# Side-chain swaps in a minibinder against a DUF5334 family protein

A tryptophan, the only one in the target sequence, marks the site examined here on a DUF5334 family protein from Campylobacter concisus.

Target sequence: MGKFVLFLMVAISCFAWGGYDLKTGECVEIGKGNLVRCGRDIEIYDCKDGKYKIVNVKSISKVGDSVEIEVYDYEKNKIRILEMESR

Starting minibinder, 65 residues: GEKKFAVIQQGDKVLLAEYPAPAGELFSDDSPIDVNIYDESGELIRSVTIKASELDEFLEELANQ

Predicted structure:
């Protein structure tokens, strides 16, 4: 099984935009290859669950130096607000 | 209307696009809109005026760079 392949893939996609769920503090990341805008499905990484999942972008706001993204999480069947960090 | 945003992951960089919400739901296809592009530090690095109907293609082309 390709654990070394995963390690190489992580190196190729080590660029990730990090943030957290504003309500729960759960770590999330938005990886390379996403155009994040209202109405689009995007892939996020839920750090606690250790997996990618698909969510739908409902709105995007700039709050100070941070970006807040409101998403509908199809798996959790609820709205989440992600606070994404400026880098 | 409020301002709208899109995030563009361009190679190793994250860009934030800011543009106005059109009056009504997308009825002004030919309306000129100003699109502001900010870098990861929050600095404005580009500002461009395009037709509202060109926005999707513009953002997709930026994401493809």

Every structure and outcome below comes from computational prediction, and none from an assay. Each variant is built on and compared with the current lead, initially the starting design.

## Variant 1

The swaps p.Leu16Ile, p.Glu40Lys and p.Asp56Asn alter the binder's second strand, a loop and the helix. The starting design has no reliable placement on the target, so its contacts are unknown. Predicted binding is about the same, and the swaps are dropped.

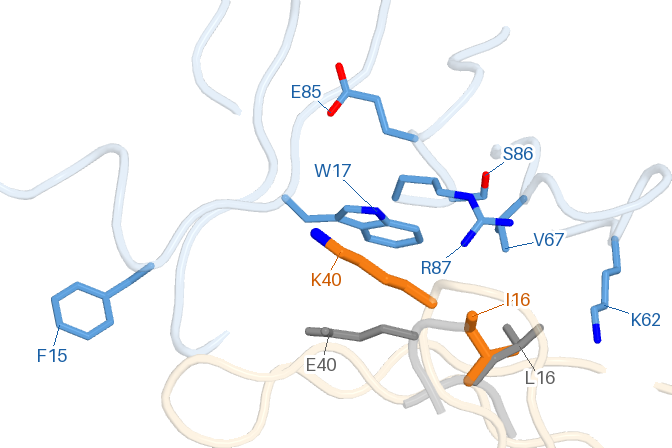
Swaps p.Glu40Lys and p.Leu16Ile, with old side chains gray, new ones orange and target residues, including Trp17, Val67 and Arg87, blue. The close-ups each come from a single predicted structure, whose polar contacts are dashed; the discussion ignores those that don't recur across predictions.

## Variant 2

Here p.Phe5Val in the first strand joins p.Leu55Phe and p.Asp56Pro in the helix. The variant is expected to be a weaker binder. Proline may disturb the helix, but no dependable pose supports that explanation.

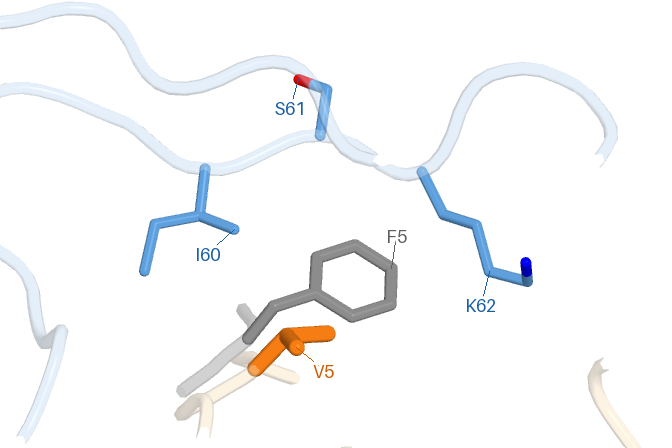
Swap p.Phe5Val with target Ile60, Ser61 and Lys62.

## Variant 3

A single loop swap, p.Lys13Arg, exchanges one positive side chain for another. Expected binding is essentially unchanged, as might suit so conservative a swap, and the starting design stays.

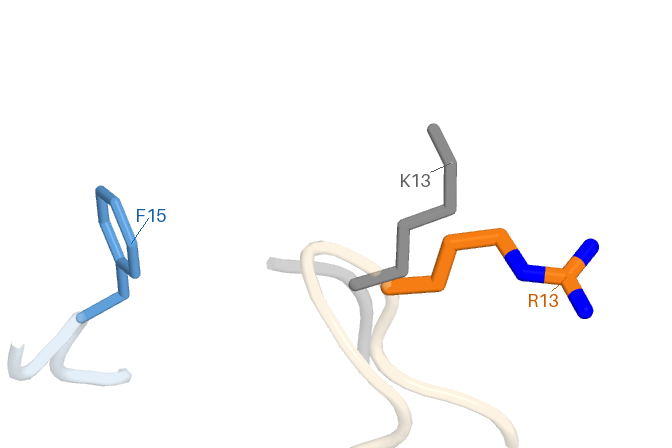
Swap p.Lys13Arg with target Phe15.

## Variant 4

The first strand receives p.Ala6Gln and p.Val7Ala, and the helix p.Leu55Glu. A weaker binder is expected. Its placement remains uncertain, so contacts cannot explain the decline.

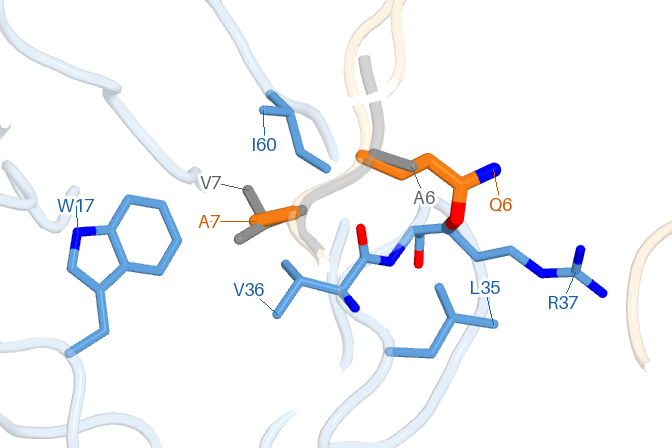
Swaps p.Val7Ala and p.Ala6Gln with target Trp17, Val36 and Arg37.

## Variant 5

In the third strand, p.Tyr38Met replaces an aromatic ring with a flexible chain. This is expected to be a comparable binder, still without a settled pose, and is not kept.

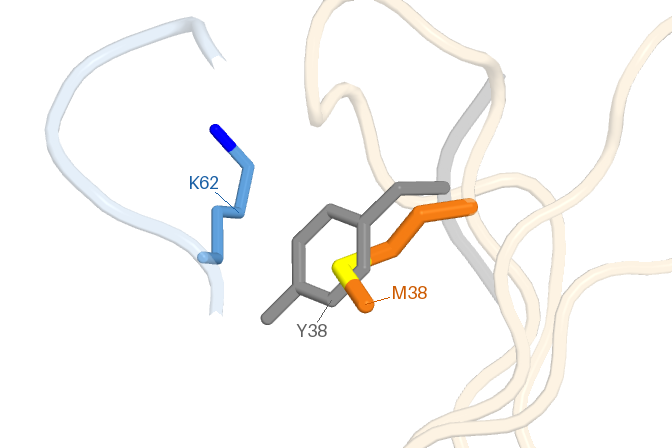
Swap p.Tyr38Met with target Lys62.

## Variant 6

The swaps p.Gln9Glu, p.Lys13Phe and p.Leu16Ser span the first two strands and their connecting loop. The result is expected to be a weaker binder. Serine may remove useful hydrophobic bulk, although no contacts can be assigned.

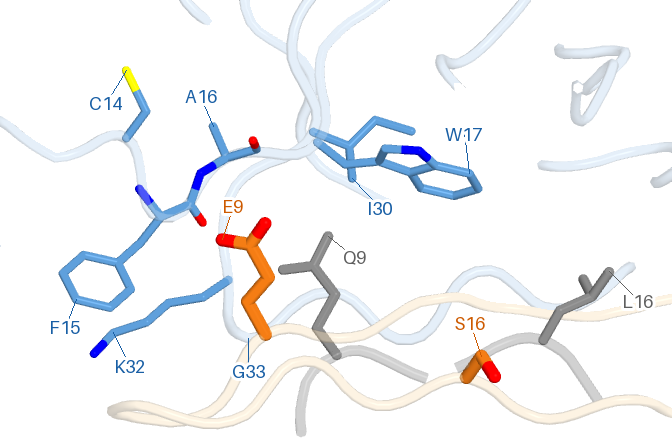
Swaps p.Gln9Glu and p.Leu16Ser with target Phe15, Trp17 and Ile30.

## Variant 7

Two strand swaps, p.Phe5Trp and p.Tyr38Val, accompany a charge reversal in a loop, p.Glu40Arg. Predicted binding stays level and the docking unresolved, leaving the starting design as the current lead.

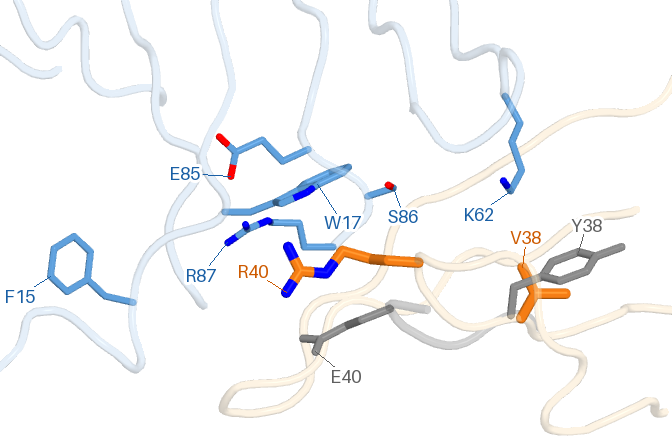
Swaps p.Glu40Arg and p.Tyr38Val with target Lys62, Glu85 and Arg87.

## Variant 8

Now p.Val7Ala is made alone, trimming a first-strand side chain whose contacts are unknown. The variant is expected to be a much stronger binder and becomes the current lead.

A defined pose emerges: binder Ala7 rests against target Trp17 and Val36 and forms a backbone-to-backbone hydrogen bond with Val36. Its methyl group probably permits a close approach that branched valine obstructs. In variant 4, one or both accompanying swaps apparently masked this benefit.

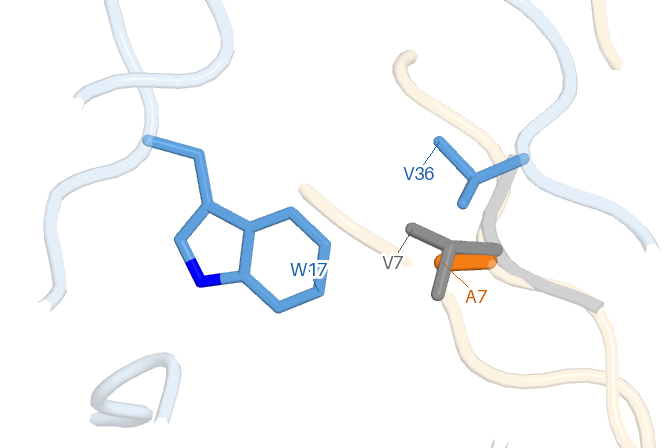
Swap p.Val7Ala with target Trp17 and Val36.

## Variant 9

The swaps p.Ala6Arg and p.Leu59Ile change a strand alanine touching target Arg37 and a helix leucine touching target Leu35 and Arg37. A much weaker binder is expected, and the pose becomes unreliable. The new arginine may crowd or repel Arg37, while isoleucine may fit less well than leucine.

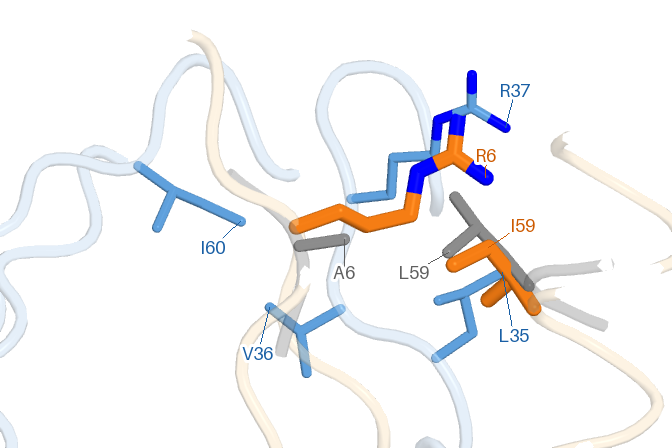
Swaps p.Ala6Arg and p.Leu59Ile, laid onto the earlier design's pose, with target Leu35, Val36 and Arg37.

## Variant 10

Next, p.Ala6Trp enlarges the residue against target Arg37, and p.Gly11Trp replaces a loop glycine that grazes target Phe15. This is expected to be a much weaker binder, with no trustworthy placement. Bulk at position 6 could hold the strand off the target, but either tryptophan may be responsible.

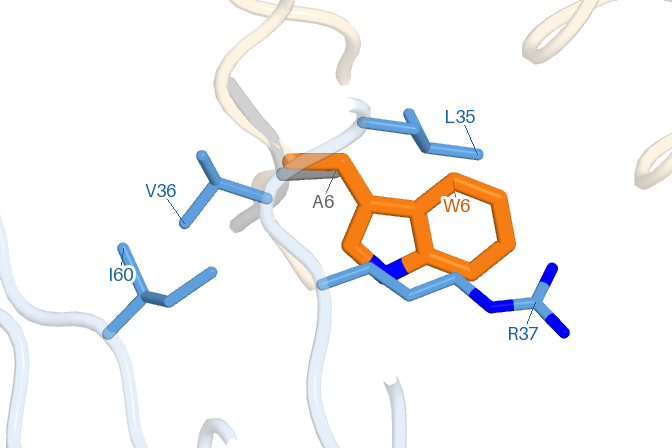
Swap p.Ala6Trp with target Leu35, Val36, Arg37 and Ile60.

## Variant 11

The swap p.Gln9Pro removes a first-strand glutamine that lies against target Ile30, hydrogen-bonds to its backbone and shares a backbone hydrogen bond with target Asn34. The variant is expected to be a stronger binder and is carried forward.

Binder Pro9 meets target Trp17, Gly31 and Val36. Elsewhere, binder Gln65 gains a backbone hydrogen bond to target Lys32, while binder Phe5 loosens from target Ile60. Nonpolar packing and a stiffer backbone plausibly outweigh glutamine's lost hydrogen bonds.

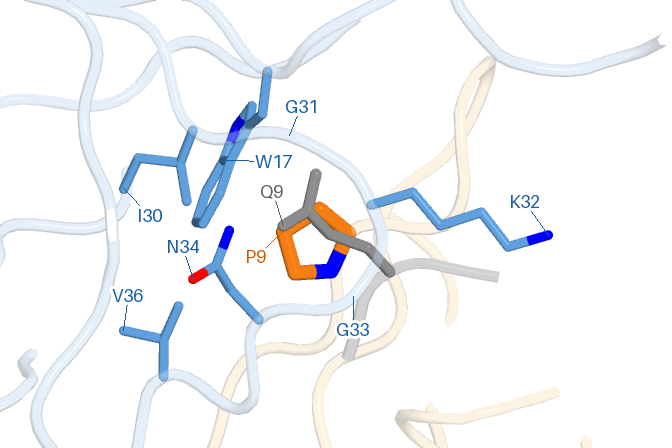
Swap p.Gln9Pro with target Trp17, Ile30, Gly31, Asn34 and Val36.

## Variant 12

In the strands, p.Phe5Tyr alters a ring that only brushes target Ile60, and p.Leu16Ile a side chain lying on target Lys62 and Val67. A stronger binder is expected, so both swaps stay.

Binder Tyr5 now sits against Ile60 and Lys62, Ile16 reaches target Trp17, and binder Glu40 forms a salt bridge with target Arg87. Binder Pro9 loses target Val36, and Gln65 its bond to target Lys32. Better strand packing may explain the gain, though neither swap is isolated.

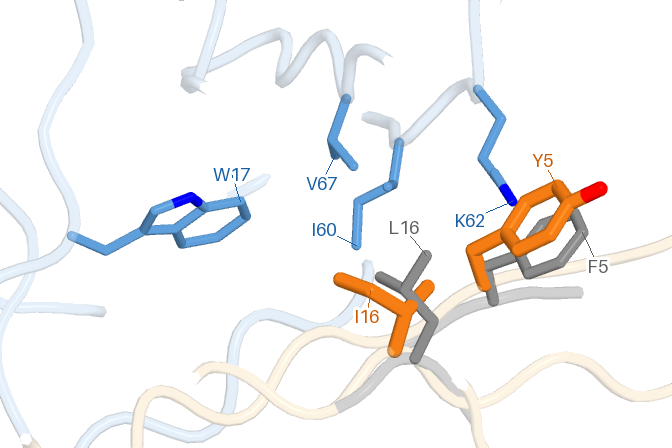
Swaps p.Leu16Ile and p.Phe5Tyr with target Trp17, Ile60, Lys62 and Val67.

## Variant 13

Three swaps, p.Tyr5Phe, p.Ala7Val and p.Pro9Gln, restore the original first strand. On the target, the outgoing tyrosine touches Ile60 and Lys62, the alanine Trp17 and Val36, and the proline Trp17, Ile30 and Gly31. The variant is expected to be a much weaker binder and has no clear pose. Variants 8 and 11 suggest that positions 7 and 9 contribute to the loss.

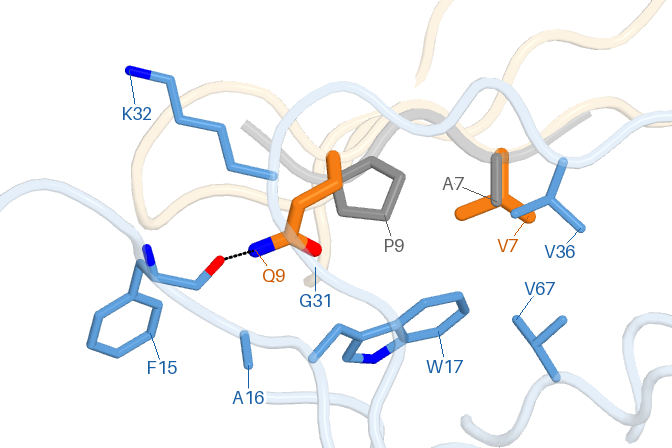
Swaps p.Pro9Gln and p.Ala7Val with target Trp17, Gly31 and Val36.

## Variant 14

The loop swaps p.Gly11Lys and p.Lys13Arg accompany p.Ala63Val in the helix. Beforehand, the glycine skims target Cys14, Phe15, Ala16 and Lys32, the lysine has no lasting partner, and the alanine touches target Leu35. Expected to be a stronger binder, this variant becomes the current lead.

Binder Lys11 lies along target Lys32, Arg13 grazes target Phe15, and Val63 covers target Gly33 and Leu35. Binder Pro9 and Glu40 lose packing with target Trp17 and Ser86, respectively. Added contact at positions 11 and 63 may help, but their shares cannot be separated.

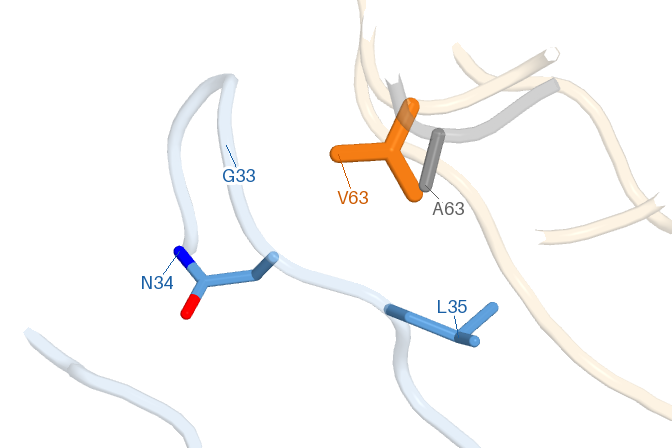
Swap p.Ala63Val with target Gly33, Asn34 and Leu35.

## Variant 15

Here p.Arg13Lys changes the loop residue skimming target Phe15, and p.Val63Glu the helix residue covering target Gly33 and Leu35. A weaker binder is expected. Those contacts persist, and binder Glu63 even adds a hydrogen bond to the Leu35 backbone. The cost of partly burying a charge beside leucine probably exceeds that bond's value, although the loop swap may contribute.

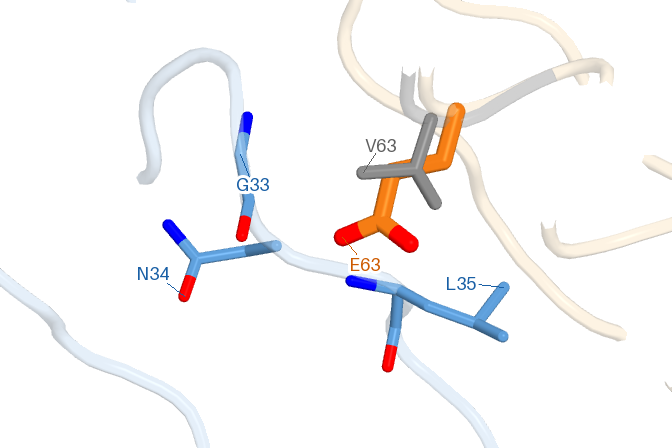
Swap p.Val63Glu with target Gly33, Asn34 and Leu35.

## Variant 16

The swap p.Ile8Tyr replaces a first-strand isoleucine resting on target Leu35. The variant is expected to be a much weaker binder.

Binder Tyr8 spreads across target Gly33, Asn34 and Leu35, but binder Lys11, Ile16 and Tyr19 lose their respective contacts with target Lys32, Trp17 and Arg37. The larger ring seems to shift the binder, gaining local contact at the wider interface's expense.

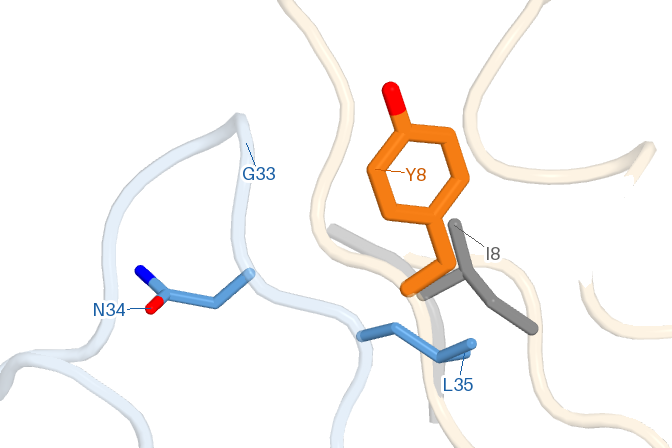
Swap p.Ile8Tyr with target Gly33, Asn34 and Leu35.

## The final design and the target's preferences

Variant 14 is the best overall and is expected to be a much stronger binder than the start. It carries p.Phe5Tyr, p.Val7Ala, p.Gln9Pro, p.Gly11Lys, p.Lys13Arg, p.Leu16Ile and p.Ala63Val.

Final sequence: GEKKYAAIPQKDRVLIAEYPAPAGELFSDDSPIDVNIYDESGELIRSVTIKASELDEFLEELVNQ

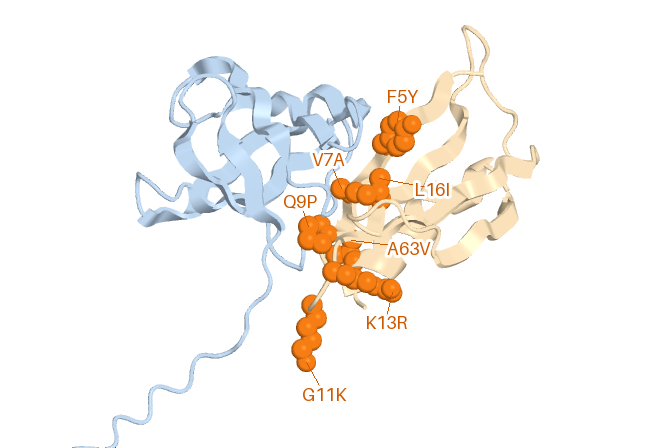
The whole final complex, with the target pale blue, the binder pale orange and side chains that differ from the start as orange spheres.

The predictions favor a first strand that lies close to the target. The clearest evidence supports small Ala7 against target Trp17 and Val36, aliphatic Ile8 on target Leu35, and rigid Pro9 beside target Ile30 and Gly31. Grouped swaps support aromatic Tyr5 on target Ile60 and Lys62, long-chained Lys11 on target Lys32, hydrophobic Ile16 on target Trp17 and Val67, and nonpolar Val63 over target Gly33 and Leu35.

In the final model, binder Val14 and Leu59 add hydrophobic cover for target Trp17 and Leu35, respectively. Acidic binder Asp56 and Glu60 form salt bridges with target Arg37 and Arg40, though none of these positions is tested alone.

The predictions disfavor valine at binder position 7 and tyrosine at 8. With less certainty, because other swaps came along, they also disfavor enlarging Ala6 or placing glutamate at 63.